The target is a lysozyme from Prosthecobacter sp., possibly a single domain of the protein.

Target sequence: MPRQVNNATLELVRSFEGLYLEAYRDEAGVWTIGYGHTGFDIAGGAVKPGRKLADENEALAILRVDLDNVAKDVEKLLLIRPKAELNDNQFGALVSFAFNVGIGNLEKSALLRRLNGRDYLGTIPEFAKWNRCNGKVLRGLTRRRNAEAALFCSFPPPVISAS

Starting nanobody, numbered sequentially along the chain: QVQLQESGGGLVQAGGSLRLSCAVSGITVSTNFMYWYRQAPGKQRELVAIINPFDSTMYADSAKGRFTISRDNTKNTVYLQMDNLKPEDTAVYYCNAGAGEDSYWGQGTQVTVSS

In silico complex, binder last:
């Protein structure tokens, strides 16, 4: 079975995404709902104008599916064997990174190259390099990259209570 | 303007100890990843120790058990305690505040360990 993200990863991504229970159109004109969800939802339909989610739990269920789909793509890029050498916090940090910056950016990154060479220590500073939008450093991206790097360190991430 | 200034280097005999300090201005050490690197003559600069904003630490294999990174948020200062020093620890030690290619470096402090 494909590797799934742990709850620490879900909570990290949840903490950085805004929650929208009603579909809205983002700046690129893409219909979006929940925690950054676009495209097909669990019900198999595209996000449409007027789509509503019942509550945060439904949005979290969609987010978990989205993260598990990104996790499949991340697994294809990982060369480390046995797969268990990469712990669930390290794996989740990569999935969160790819969810936010795109699988193609992970694929071409020095971050991935160092990790696949088992340079675990040297992988950590590489997260910080991905804190720009349109050439400008954004404080929100810096905070997000730092949280992902902290998760990768196998330290307990900040805990947000589950309900 | 971000500035990092290392101090505390010097000459020490093998088995000895040194404590390096990195005084930081322009950024807050408590909210940033802080790093110590070192560069021996003729070698590439290597990462030695990391402290993250949650006070978690990681070390290069060559430093584990002998080096301790810490910080004092009230002084905005990062430390590297180096114990049981070996001649192969001889290098210039650099403090770094990582922001990818926009990272900030100190001038470095020389550590020389004699046998």
């Amino acid at each position: 079975m494909p590797r799934q993200v742990n709850n620490a990863t879900l909570e990290l991504v949840r903490s950085f995404e805004g929650l929208y229970l009603e579909a809205y159109r983002d700046e690129a004109g893409v219909w979006t709902i929940g925690y950054g969800h676009t495209g097909f939802d669990i019900a198999g339909g595209a996000v449409k104008p007027g789509r509503k989610l019942a509550d945060e739990n439904e949005a979290l269920a969609i987010l978990r599916v989205d993260l598990d789909n990104v996790a499949k793509d991340v697994e294809k890029l990982l060369l480390i064997r046995p797969k268990a050498e990469l712990n669930d916090n390290q794996f989740g940090a990569l999935v969160s990174f790819a969810f936010n910056v795109g699988i193609g950016n992970l694929e071409k990154s020095a971050l991935l190259r160092r990790l696949n060479g088992r340079d675990y220590l040297g992988t950590i500073p590489e997260f910080a390099k991905w804190n720009r939008c349109n050439g400008k450093v954004l404080r929100g991206l810096t905070r997000r990259r730092n949280a992902e790097a902290a998760l990768f360190c196998s330290f307990p991430p900040p805990v947000i209570s589950a309900s | 303007q971000v500035q990092l200034q290392e101090s505390g280097g010097g000459l020490v005999q093998a088995g000895g100890s040194l404590r390096l300090s990195c005084a930081v201005s322009g950024i807050t050490v408590s909210t940033n990843f802080m790093y110590w690197y070192r560069q021996a003559p003729g070698k590439q600069r290597e990462l030695v120790a990391i402290i993250n904003p949650f006070d978690s630490t990681m070390y290069a294999d060559s430093a584990k058990g002998r080096f301790t990174i810490s910080r004092d948020n009230t002084k905005n200062t990062v430390y590297l305690q180096m114990d049981n020093l070996k001649p192969e620890d001889t290098a210039v030690y650099y403090c770094n505040a990582g922001a990818g290619e926009d990272s900030y470096w100190g001038q470095g402090t020389q550590v020389t360990v004699s046998s």

The structures and binding effects here may be plausible, but all are computed, not measured.

Trial 1 makes two edits to the starting nanobody, the first template: N52R in CDR2 and A99S in CDR3. N52 grazes target A150 and C153, and A99 grazes target A128 and N131. Predicted binding strength shrinks sharply. No reliable bound structure emerges. Arginine may be too long for position 52, though A99S could also contribute.

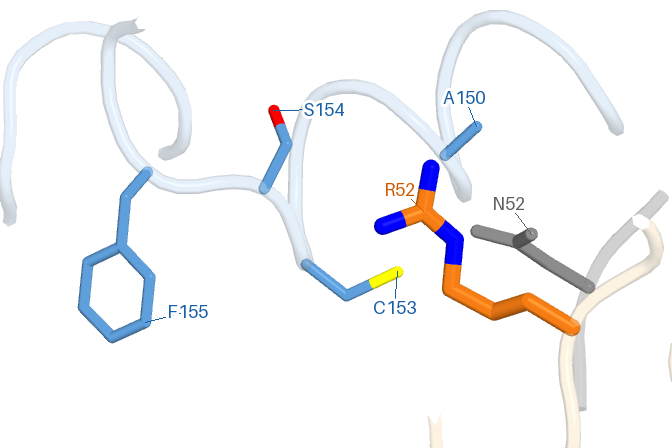
N52R near target A150, C153, S154 and F155, with the old side chain gray, the new one orange and target residues blue. The close-ups each come from a single predicted structure, whose polar contacts are dashed; the discussion ignores those that don't recur across predictions.

Trial 2 makes F54I and T57Y in CDR2. F54 rests on target A150, while T57 has no lasting contact. The pair is predicted to underperform the template badly. The model cannot place it with confidence, so the lost ring and the added one are both suspects.

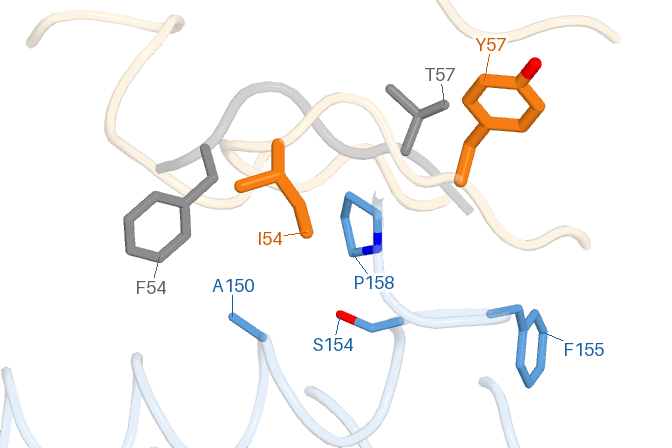
F54I and T57Y with target A150, S154, F155 and P158.

Trial 3 combines Y35I in CDR1 with Y59K in CDR2. Y35 lies against target P125, and Y59 brushes target L121. Judged against the template, the modelled hold is much looser. The binding geometry becomes uncertain. Aromatic rings sit well on proline, which isoleucine may not reproduce, but Y59K clouds that reading.

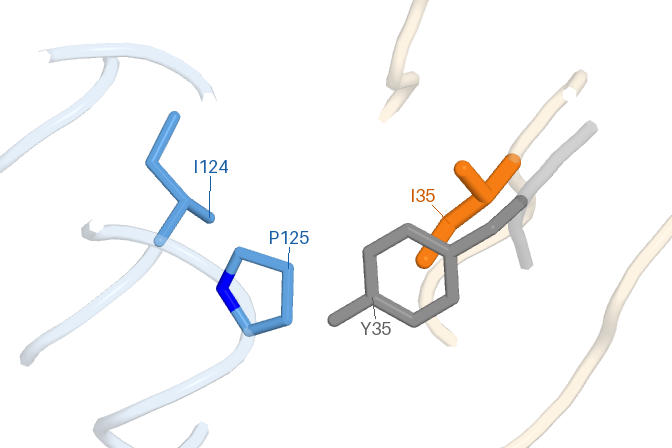
Y35I with target I124 and P125.

Trial 4 makes Y59F and, in CDR3, D102L. Y59 skims target L121, and D102 forms a salt bridge with target R132. Computed binding strength drops. F59 keeps the light touch, whereas L102 only grazes target R132 and V137. Losing the charge pair is the likeliest cost.

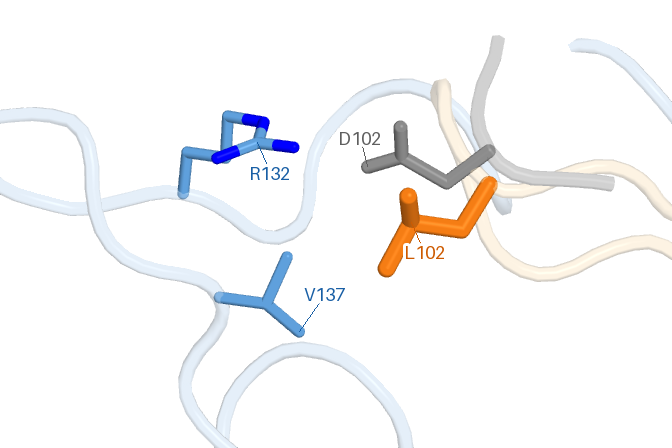
D102L with target R132 and V137.

Trial 5 makes N52K and S56D in CDR2. N52 lightly touches target A150 and C153, and S56 has no regular partner. The variant is predicted to fall far short of the template. It has no dependable pose. As with arginine, a long positive side chain may fit poorly at 52, although the new aspartate could matter too.

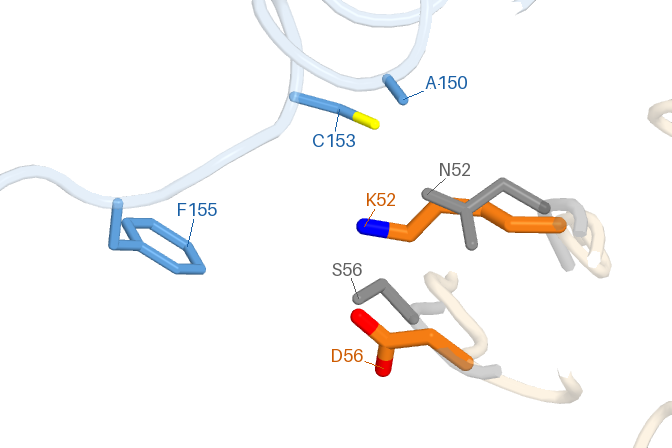
N52K and S56D with target A150, C153 and F155.

Trial 6 pairs Y59M with D102E, again changing the residues that brush target L121 and bridge to target R132. The expected hold is looser than the template's. M59 still brushes L121, but E102 merely skims target R132 and V137. Charge alone does not preserve the bridge, perhaps because the extra methylene misplaces the carboxylate.

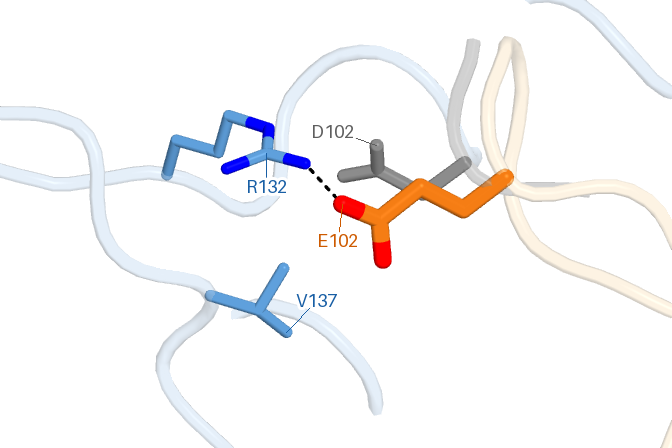
D102E with target R132 and V137.

Trial 7 combines N52R, at the residue grazing target A150 and C153, with T57L, at one without steady contact. Predicted binding weakens greatly. Again no trustworthy complex forms. The repeat with a different partner edit strengthens the suspicion against arginine at 52.

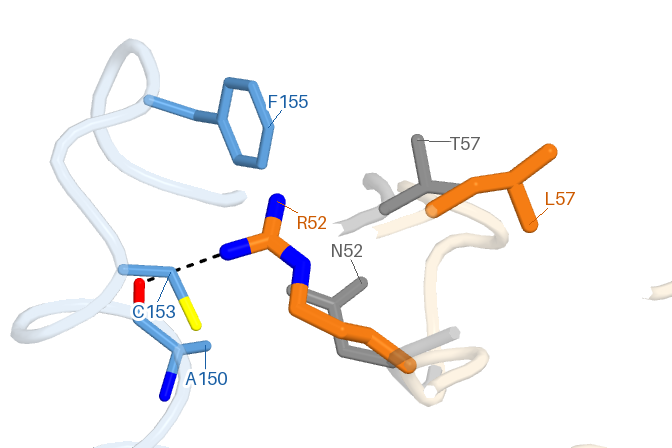
N52R and T57L with target A150, C153 and F155.

Trial 8 makes Y35R and D102E, replacing the ring on target P125 and the aspartate paired with target R132. The model has it trailing the template by a wide margin. Its placement is unresolved. D102E kept a pose in trial 6, so suspicion falls on putting a charge against nonpolar P125.

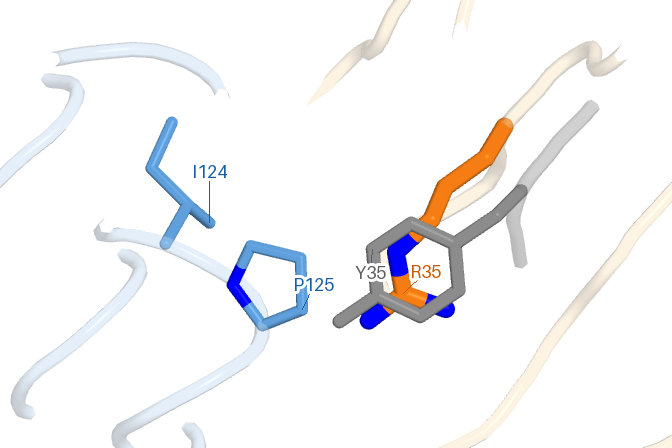
Y35R with target I124 and P125.

Trial 9 makes S30G in CDR1 and S56N in CDR2. Neither serine touches the target consistently. Against the template, the predicted hold is firmer. G30 still has no steady contact, but N56 now just reaches target A150, C153 and S154. That added reach may explain the gain, though glycine could also ease the CDR1 backbone. Both edits enter the template.

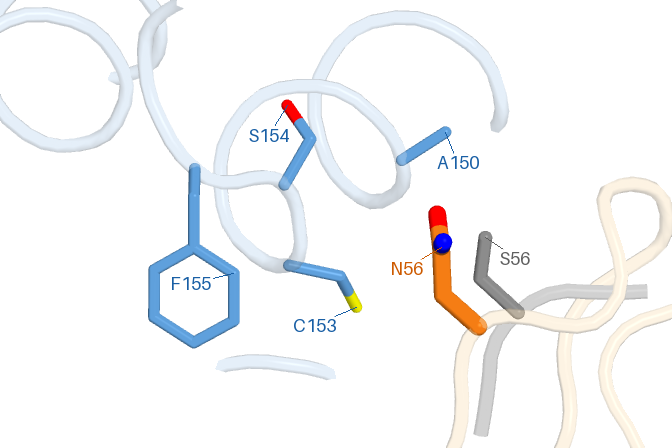
S56N with target A150, C153, S154 and F155.

Trial 10 makes F33M in CDR1 and E101L in CDR3. F33 sits against target I124, N146, A149, A150 and C153, and in this template E101 forms a salt bridge with target R132. Computed binding strength grows substantially. M33 packs only on A149 and A150, and L101 gives up the bridge for a faint touch on target V137.

Meanwhile, binder N52 gains hydrogen bonds to the target's A150 backbone and S154, N56 settles onto target C153, and F54 loses its packing on A150. A slimmer residue at 33 may let CDR2 seat better, but the edits are not tested separately. Both are carried forward.

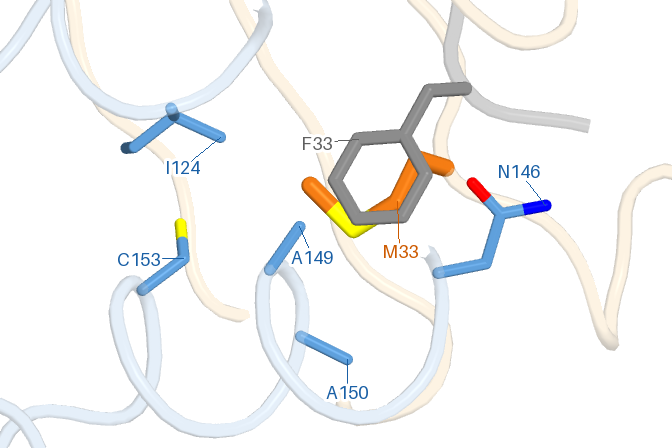
F33M with target I124, N146, A149, A150 and C153.

Trial 11 makes N56R and D102S. N56 lies against target C153 and S154 and hydrogen-bonds to S154, while D102 by now has no steady contact. The pair is predicted to underperform the template. R56 still leans on S154 but leaves C153 and bonds to the target's F155 backbone instead, and S102 finds no partner. The compact amide probably fits this spot better.

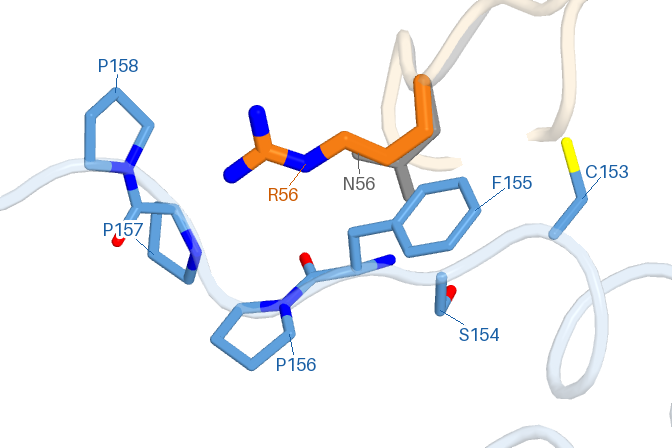
N56R with target C153, S154 and F155 through P158.

Trial 12 makes A99D and G100V in CDR3. A99 now has no stable contact, and G100 grazes target A128. The modelled hold is tighter than the template's. D99 hydrogen-bonds to target N146, and although V100 makes no steady contact, neighboring L101 now packs on target P125 and A128. Aspartate may anchor the loop while valine restricts its shape. Both edits join the template.

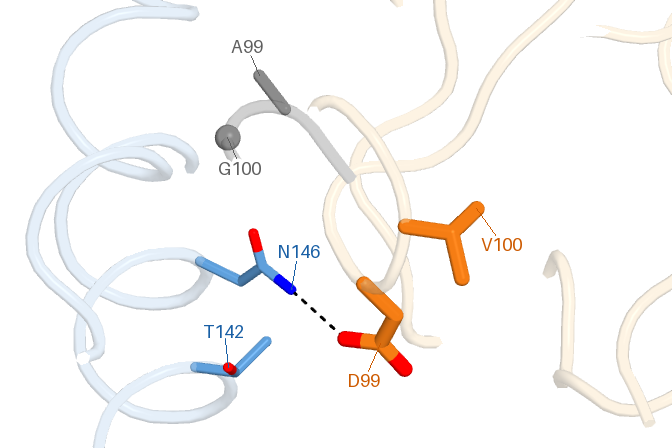
A99D and G100V with target T142 and N146, the old binder overlaid on the new pose.

Trial 13 makes P53I in CDR2 and D99L in CDR3. P53 brushes target A150, and D99 bonds to target N146. Predicted binding strength falls steeply. I53 still brushes A150, L99 lies against target K129, and binder N52 adds a bond to the target's C153 backbone. Leucine cannot replace the N146 hydrogen bond, a likely cost, and removing proline may also loosen CDR2.

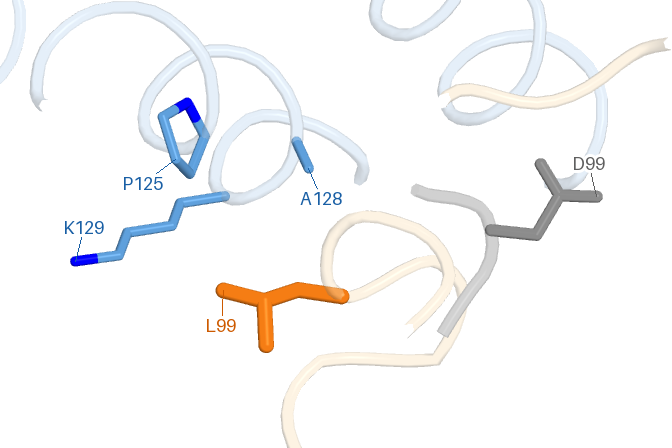
D99L with target P125, A128 and K129, the old binder overlaid on the new pose.

Trial 14 makes P53Y and N56G. P53 lightly touches target A150, while N56 rests on target C153 and bonds to S154. The variant is expected to bind less well than the template. Y53 packs on A150 and binder N52 again bonds to the C153 backbone, but G56 only skims C153. Those gains apparently do not cover the loss of the amide, the proline, or both.

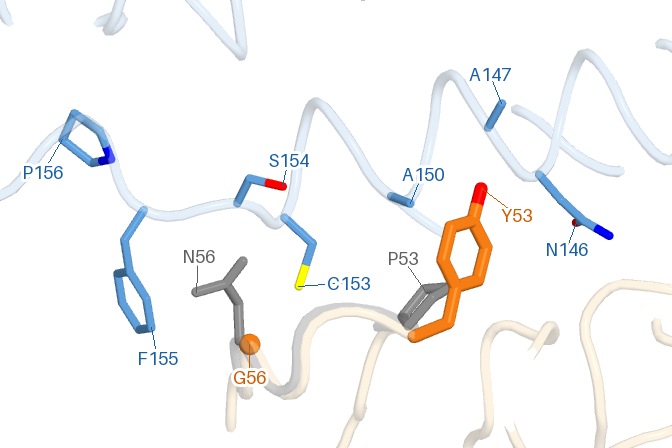
N56G and P53Y with target residues including A150, C153 and S154.

Trial 15 makes G98A and L101F in CDR3. G98 grazes target A128, T142 and N146, and L101 sits on target P125 and A128. Compared with the template, the computed hold is looser. A98 presses on N146, and F101 extends leucine's contacts to target K129. The added packing does not explain the loss, though crowding or loop strain might.

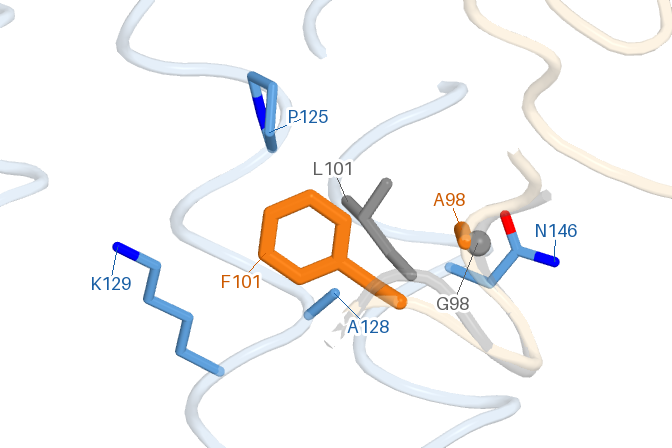
L101F and G98A with target P125, A128, K129 and N146.

Trial 16 makes N32L and M33L in CDR1. N32 brushes target N146, and M33 lies on target A149 and A150. Modelled binding strength declines. Both leucines keep the same partners, so the contacts give no explanation. Unbranched methionine may simply adapt better to these small alanines.

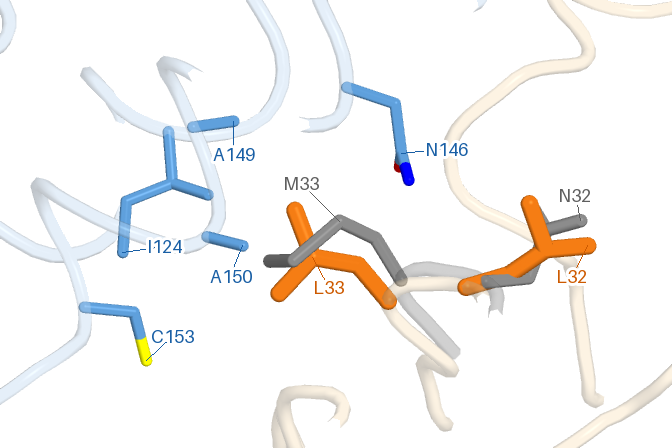
M33L and N32L with target I124, N146, A149, A150 and C153.

Trial 17 makes N52H and Y59S. N52 packs against target A150 and C153 and bonds to the A150 backbone and S154, while Y59 skims target L121. The pair is predicted to do far worse than the template. No convincing pose remains. Like arginine and lysine, histidine may be too large for asparagine's place, although every variant altered at 59 also loses ground.

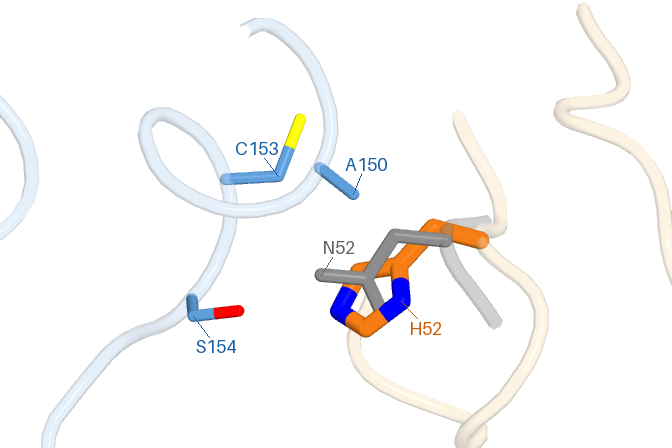
N52H with target A150, C153 and S154.

Trial 18 makes F54L and M58D in CDR2. F54 now only grazes target A150 and S154, whereas M58 spans target Y120, L121, I124 and C153. Against the template, the predicted hold is much weaker. L54 brushes S154, D58 retains only L121, and binder L101 slips off target A128. A short, charged side chain on that hydrophobic patch is the probable culprit.

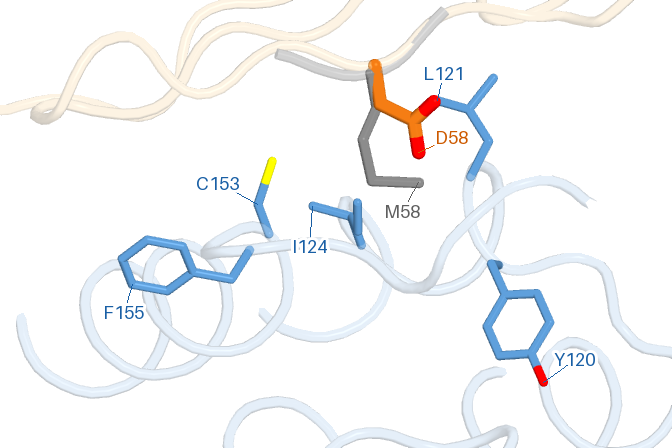
M58D with target Y120, L121, I124, C153 and F155.

The best design is the template from trial 12, carrying S30G, F33M, S56N, A99D, G100V and E101L. Its interface is modelled with confidence, and it is predicted to bind far better than the starting nanobody.

Final sequence: QVQLQESGGGLVQAGGSLRLSCAVSGITVGTNMMYWYRQAPGKQRELVAIINPFDNTMYADSAKGRFTISRDNTKNTVYLQMDNLKPEDTAVYYCNAGDVLDSYWGQGTQVTVSS

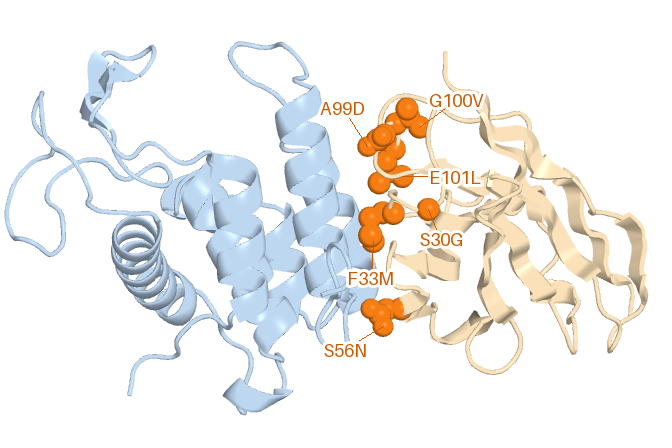
The final complex, with the target pale blue, the binder pale orange and side chains that differ from the start as orange spheres.

Since every trial changes two residues, preferences at single positions remain inferences. The predictions favor nonpolar cover for the target's helical stretch from Y120 to A128. Binder M58 and I50 lie on L121 and I124, framework L47 on L121 and P125, Y35 on P125, and L101 on P125 and A128. Flexible M33 covers target A149 and A150.

Beside that surface, they favor short polar side chains: binder N52 bonding to the target's A150 backbone and S154, N56 to S154, and D99 to N146. A salt bridge to target R132 appears useful early on, but the best design does without it.

They argue against charge at binder 35 or 58, larger residues at 52, arginine or glycine at 56, and leucine at 99. Variants that replace P53, F54 or Y59, or add bulk at 98 and 101 together, also fare worse, so extra contact alone is a poor guide to predicted binding.